The target was a DUF2845 domain-containing protein from Marinobacterium stanieri: MRLVTAVSTAILAAAVSLPATAASVRIDNKIISTGKPASELSSLGRRTYSEMGRVCKRPSNSSCSDSRSGWGRIYQFSKDGRSFTAHVYDGTIVYIKENR

The starting design was a minibinder of 73 residues: ERLAQLPNGDVVFIFKTEDGEYVAYPERGENVDIDKITSAEDARKHFEGREPIAIEDLPPSTKAFLRRRGVIQ

Computed backbone of the complex, before any changes:
């Protein structure tokens, strides 16, 4: 009871914390996901666009508030007729999608 | 504040003045290593003391590219 109650309290506190939203793309039998090092973006082919500006600090599939944003990098890539967008914050992929 | 890289490798640093207007600092790509700019402050320091230009004074092809990317209106 006491251990279960303490664990339940800790779980409730963790349950208030929203989990990071993961996103991924698949290419050439690889899966490139948010949360991974930016070095994995080399698997998406040639970088066709680069910008620096505000991006989310944590993995996200949508916009985030200013307080959860920071100076990061916005890239586009092209490989074999496919195109991808990725955002990087502090060396980590925080957003990734295949462009239509 | 945004620092966009053009197809030819040159860059344009765009920021909003205290008066709410957007201005631009164009720069030759050979004069900046964007991989070493790690913060907005680093970007601002690179252009410290330089004269900005109005957005409308950027080359037409540059403005067209930046509009396609949604960097300027």
């Amino acid at each position: 009871m006491r251990l279960v109650t303490a664990v339940s309290t800790a779980i409730l506190a963790a349950a208030v914390s929203l989990p990071a939203t993961a996103a991924s793309v698949r290419i050439d039998n690889k899966i490139i996901s948010t949360g991974k090092p930016a070095s994995e973006l080399s698997s998406l082919g040639r970088r066709t666009y680069s910008e620096m500006g505000r991006v989310c600090k944590r993995p996200s599939n949508s916009s985030c508030s200013d307080s959860r944003s920071g100076w990061g990098r916005i890239y586009q890539f092209s490989k074999d007729g496919r195109s991808f967008t990725a955002h990087v914050y502090d060396g980590t992929i925080v957003y990734i999608k295949e462009n239509r | 504040e945004r620092l966009a890289q053009l197809p030819n490798g040159d860059v344009v640093f765009i920021f909003k003045t205290e008066d709410g207007e957007y201005v631009a600092y164009p720069e030759r790509g050979e004069n900046v290593d964007i991989d070493k700019i790690t913060s907005a402050e680093d970007a601002r320091k690179h252009f410290e003391g330089r004269e900005p230009i109005a957005i409308e004074d950027l080359p037409p092809s540059t403005k067209a590219f930046l509009r396609r990317r949604g960097v300027i209106q």

The site lay along the target's beta strands. The binder's first strand paired with one of them, with backbone hydrogen bonds from L3 to target M52 and from Q5 to target S50, while R2 formed a salt bridge with target E51. The binder's first helix rested on target W71, a loop reached target M52 and R73, and the second helix met target Y49 and Q76. All the structures and binding changes described here were computed, not measured.

Round 1 tried F15A, which probably left the binder holding the target far more tightly, according to the prediction. Position 15 sits in the binder's second strand, and neither phenylalanine nor alanine made lasting contact with the target. Elsewhere, binder L3 lost its packing against target W71. Removing a large ring may have let the binder settle differently, but the contacts did not explain the gain. F15A was carried forward.

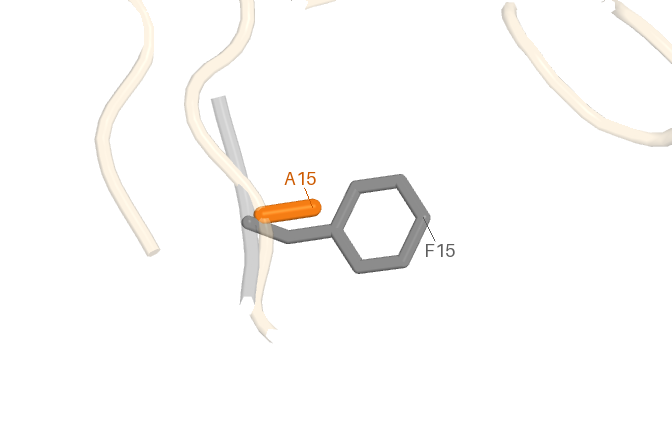
F15A on the binder, with the old side chain in gray and the new in orange; target residues, blue in these close-ups, are too distant to appear. The close-ups each come from a single predicted structure, whose polar contacts are dashed; only those that persist from model to model count as bonds in the text.

Under A4E and R69F in round 2, predicted affinity moved sharply downward. A4, in the first strand, had only brushed target Y49, S50 and E51, while R69, in the second helix, had leaned on Y49. The variant could not be placed on the target with confidence. A glutamate beside the target's E51 might be repelled, though the loss could not be pinned on either mutation. Both were dropped.

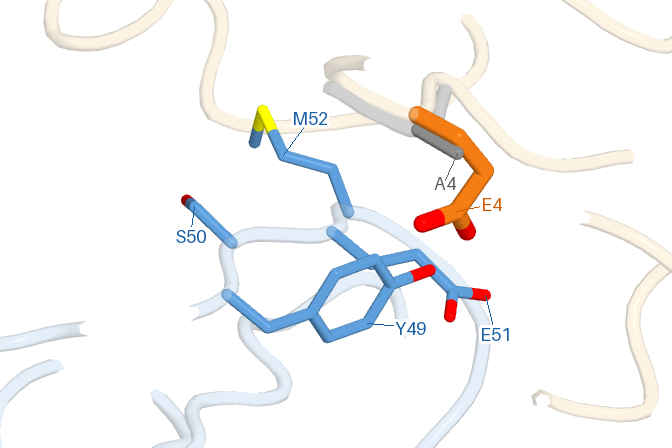
A4E, overlaid on the earlier pose, with target Y49, S50, E51 and M52.

With A40M and A43W built into the first helix in round 3, the target was predicted to find the binder a looser partner. Both alanines had rested against target W71. M40 still did, but W43 only grazed target M52, and binder I34 lost its packing on that methionine. Small side chains may let this helix lie closer to the broad tryptophan ring. The alanines stayed.

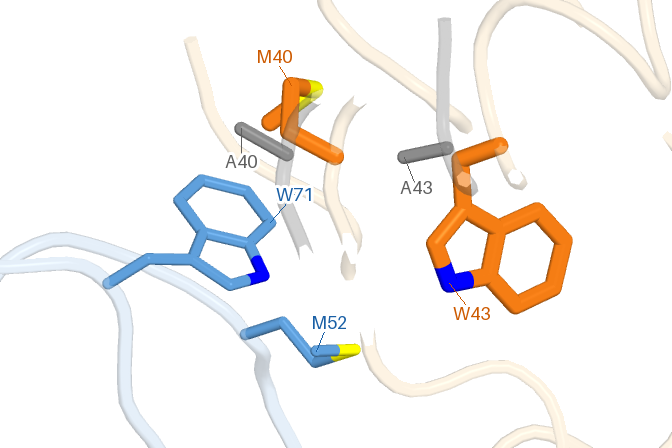
A40M and A43W with target M52 and W71.

Round 4 brought K63L and R69K, which were expected to leave the binder gripping more tightly. Both sit in the second helix, where position 63 had no stable contact before or after. K69 kept the arginine's packing on target Y49 and regained a hydrogen bond to target Q76 that the starting design had made. Lysine plausibly suits this spot, with a carbon chain to lie on the ring and an amino group for the glutamine, but its effect was not separated from that of K63L. Both joined the best design so far.

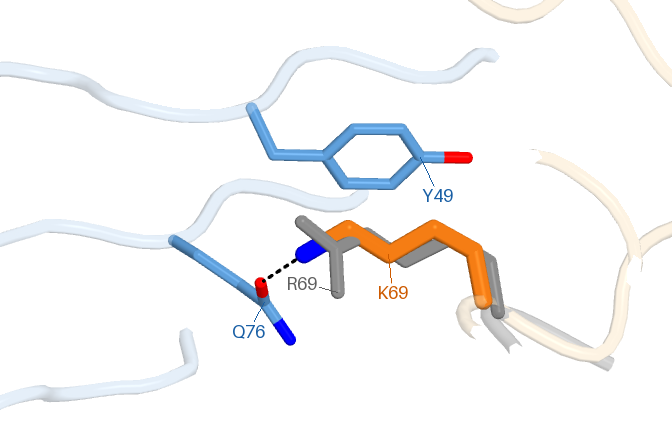
R69K with target Y49 and Q76.

Under R2M and S39N in round 5, computed affinity fell steeply. R2 had formed the salt bridge with target E51, whereas S39, in a loop, had scarcely reached target W71. No reliable bound arrangement emerged for the variant. Methionine cannot replace arginine's positive charge, which makes the missing salt bridge a reasonable suspect, although S39N may have contributed. Neither was kept.

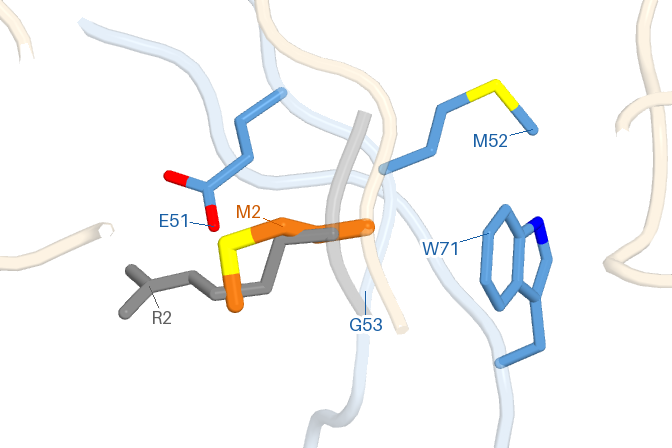
R2M with target E51, M52, G53 and W71.

Once I37Q and S39F were engineered into the loop in round 6, the modelled binder became a much looser partner. I37 had packed against target M52 and made a backbone hydrogen bond to target R73; Q37 merely skimmed R73. F39 now lay against M52, but binder D35 lost its backbone hydrogen bond to R73, and binder A40 came off target W71. The new aromatic contact apparently could not offset these losses, and the pair was discarded.

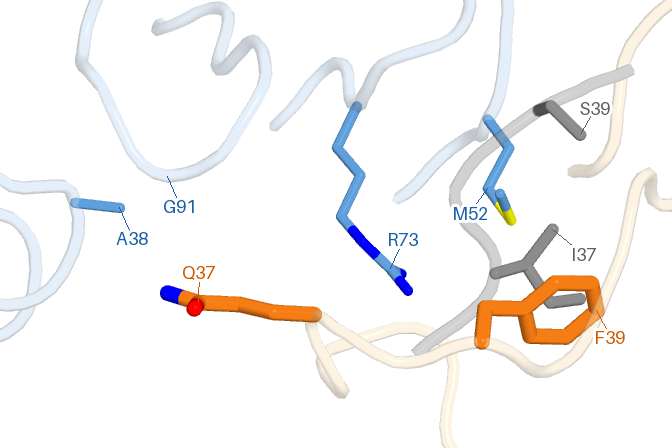
I37Q and S39F with target A38, M52, R73 and G91, the old binder overlaid on the new pose.

In round 7, L3H probably left binding far weaker, judging by the prediction. L3 had held target M52 through both backbone hydrogen bonding and side-chain packing. With histidine there, the binder had no convincing position on the target. A polar, rigid ring likely fits against methionine less well than leucine does, and may have disturbed the strand pairing too. Leucine remained.

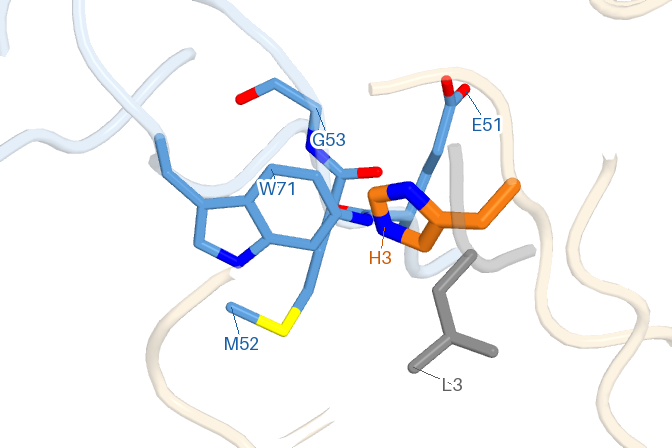
L3H, overlaid on the earlier pose, with target E51, M52, G53 and W71.

Under I37L and F65M in round 8, predicted affinity dropped a long way. L37 kept the packing on target M52 and the backbone hydrogen bond to target R73, and M65, in the second helix, sat against target Y49 as the phenylalanine had. Both swaps changed shape while staying hydrophobic, and the contacts offered no explanation for so large a loss. The best design so far was unchanged.

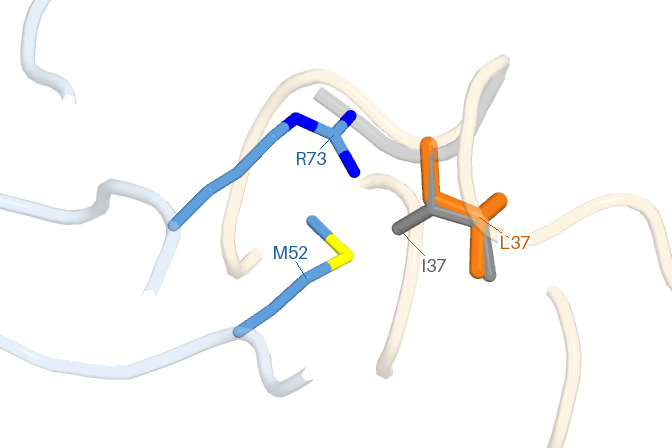
I37L with target M52 and R73.

With E1A and L3D installed in round 9, the target was expected to find the binder a far looser partner. E1, at the binder's tip, had lightly touched target M52, G53 and W71, while L3 had paired with and packed against M52. The variant's placement was uncertain. Putting a charged aspartate against methionine is likely costly, in keeping with the histidine result, though E1A's share was unknown. Both were set aside.

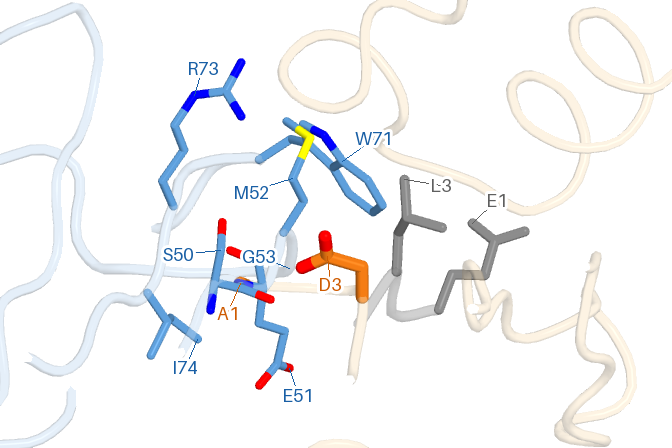
L3D and E1A, overlaid on the earlier pose, with target residues including M52, G53 and W71.

Round 10 introduced Q5I and G29A, which probably left the modelled binder attached more tightly. In the first strand, I5 preserved the backbone hydrogen bond and packing with target S50 and added packing on target E51. Loop position 29 made no persistent contact in either form. Elsewhere, binder R2 gained packing on E51, and L3 returned to target W71. Binder D35 traded a salt bridge with target R47 for one with target R73, while both I34 and D35 gave up their backbone hydrogen bonds to R73.

Isoleucine branches close to the backbone and favors strands, so it may have steadied the pairing, while alanine may have stiffened its loop. Neither was tested alone, and both were carried forward.

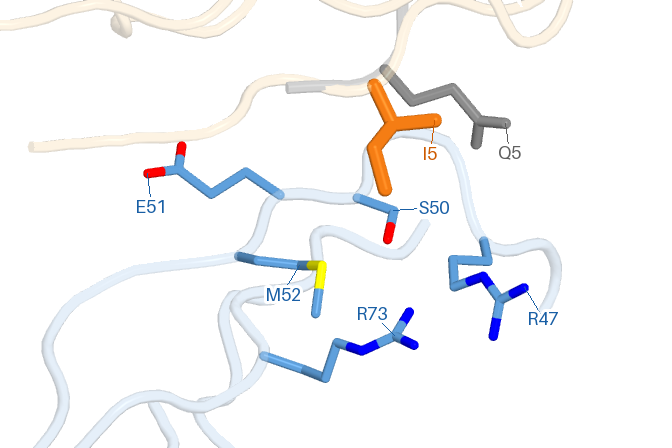
Q5I with target R47, S50, E51, M52 and R73.

Under A43L in round 11, computed affinity moved downward. Leucine still met target W71 from the first helix, and binder I37 picked up packing on target M52. However, binder L3 lost its packing on W71, and I5 its packing on target E51. The larger side chain seemed to keep its own contact at the first strand's expense, consistent with round 3's suggestion that space here is limited. A43 was retained.

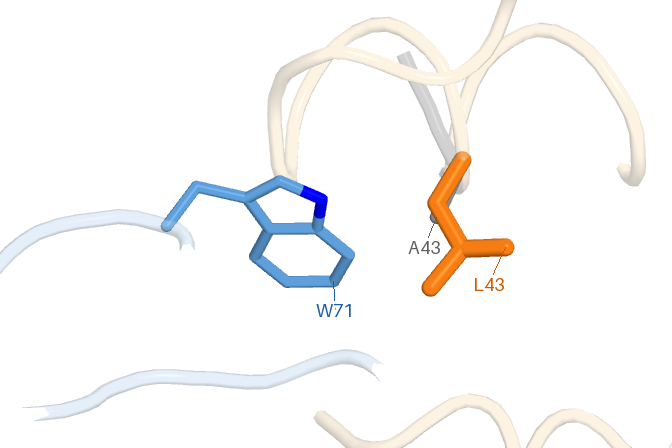
A43L with target W71.

When I37L went in alone in round 12, the target was predicted to find the binder an essentially unchanged partner. By now, I37 made a backbone hydrogen bond to target W71 and packed against it. Leucine kept the bond and lost the packing, suggesting that this side-chain contact mattered little in this design. With no clear gain, isoleucine stayed.

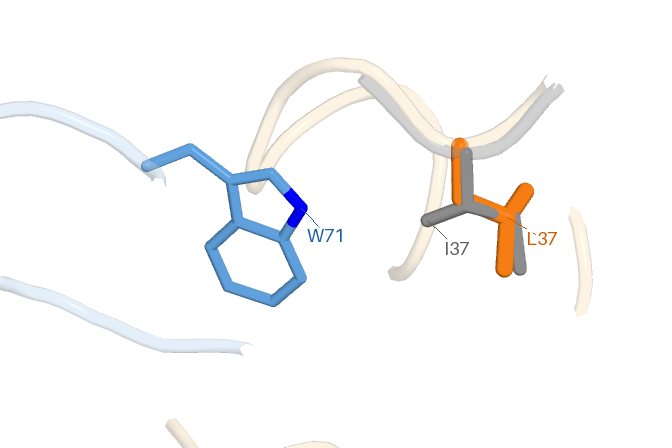
I37L with target W71.

Round 13 combined L3F and A4Y, which left the binder with a much weaker predicted hold. L3 had paired with target M52 and nestled against both M52 and W71, and A4 had come to rest on target Y49. The variant gave no trustworthy complex. Adjacent aromatic rings may have been too bulky for the strands to meet, though either mutation could have been responsible. Neither went forward.

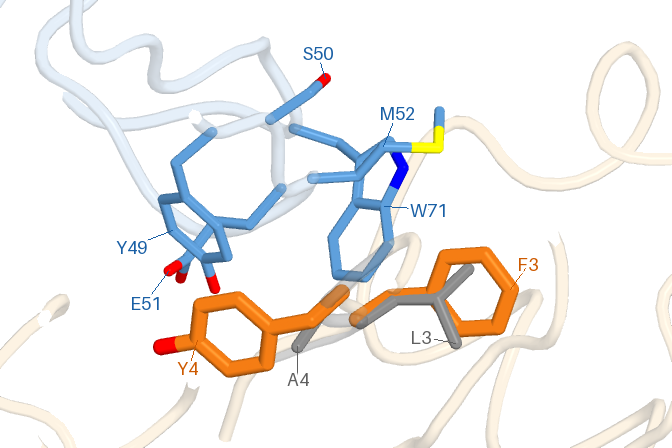
L3F and A4Y, overlaid on the earlier pose, with target Y49, S50, E51, M52 and W71.

Under I5E and I37P in round 14, modelled affinity plunged. I5 had paired with target S50 and packed on S50 and E51, while I37 had held target W71. The new contacts could not be established with confidence. Glutamate would bring a negative charge near the target's E51, and proline would constrain the loop and remove a backbone hydrogen bond donor. Either could account for the loss, and both were rejected.

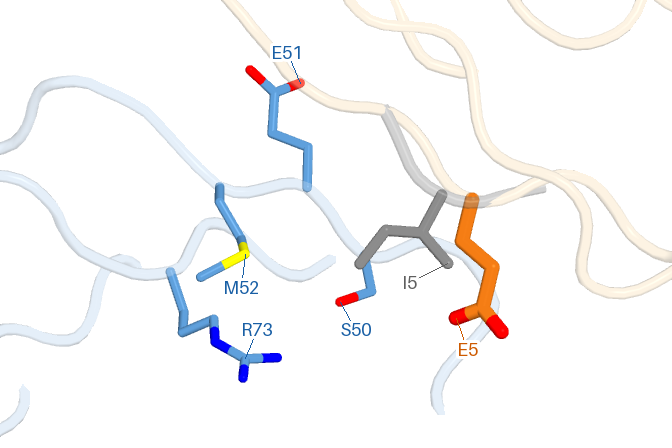
I5E, overlaid on the earlier pose, with target S50, E51, M52 and R73.

With A43K and V71I engineered in for round 15, the binder was computed to be a far looser partner. Binder A43 had sat against target W71, and binder V71, in the loop after the second helix, against target Y49. No dependable binding position was found. Both mutations added bulk next to an aromatic ring, and lysine added charge as well, so crowding was plausible at either spot. The best design so far stood.

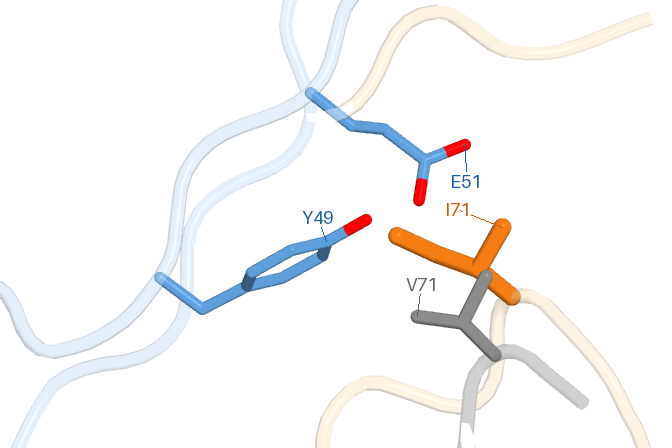
Binder V71I, overlaid on the earlier pose, with target Y49 and E51.

In round 16, A4Y alone probably left the binder clinging far less tightly, by the computed result. Alanine's methyl group had fitted against target Y49, whereas the tyrosine variant could not be reliably positioned. This mutation was therefore enough for a large predicted loss without L3F. Together with the glutamate variant in round 2, it suggested little room at position 4. Alanine was kept.

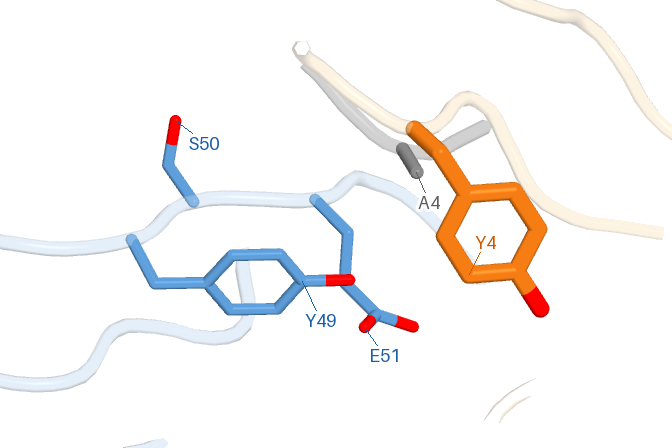
A4Y with target Y49, S50 and E51.

Under F65M alone in round 17, predicted affinity declined. Methionine packed against target Y49 as phenylalanine had, so the contacts did not reveal why, but a flexible chain may cover a tyrosine less well than another ring does. Given the neutral result for I37L, F65M may have contributed to the larger loss in round 8, although that round used an earlier design. F65 stayed.

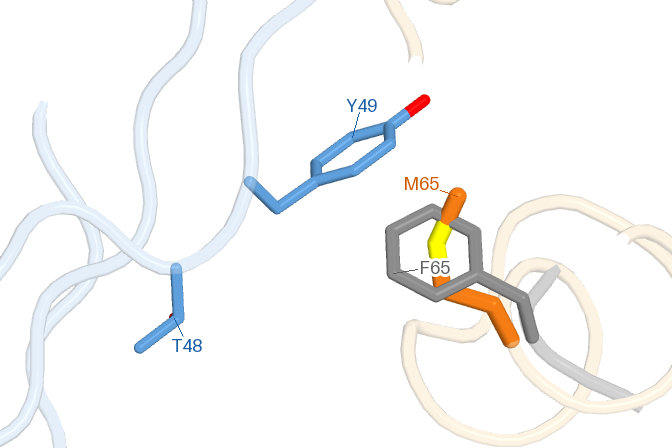
F65M with target T48 and Y49.

The best design overall carried Q5I, F15A, G29A, K63L and R69K, and was predicted to bind far better than the start: ERLAILPNGDVVFIAKTEDGEYVAYPERAENVDIDKITSAEDARKHFEGREPIAIEDLPPSTLAFLRRKGVIQ

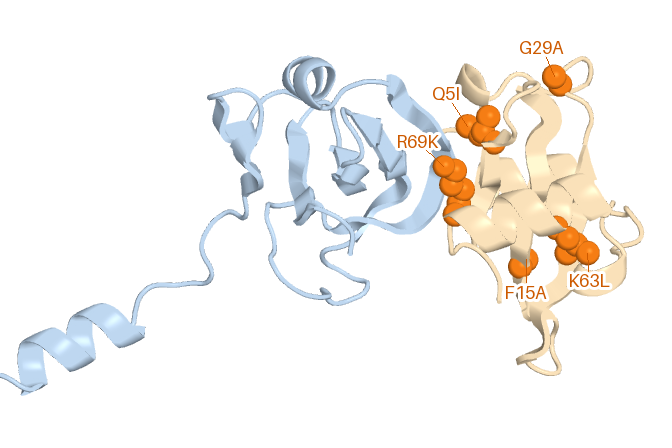
The whole final complex, with the target in pale blue, the binder in pale orange and side chains that differ from the start as orange spheres.

Against this target, the predictions favored a binder strand paired with target S50 and M52. That strand carried arginine at position 2 for target E51, leucine at 3 for target M52 and W71, a small alanine at 4 against target Y49, and isoleucine at 5. Alanines at binder positions 40 and 43 lay against target W71, helped by a loop with isoleucine or leucine at 37 and an aspartate at 35 for target R73. Around target Y49, the favored binder residues were an aromatic F65, a compact V71 and a lysine at 69 that also reached target T48 and Q76. The gains with I5 and K69 each came alongside a second mutation, whereas alanine at 15, away from the interface, helped greatly by itself.

The clearest things to avoid, by these predictions, were histidine at binder position 3, extra bulk at 4 or 43, and trading the ring at 65 for methionine. Paired mutations also cautioned, less directly, against acidic residues at positions 3 to 5, removing the charge at 2, and glutamine or proline at 37.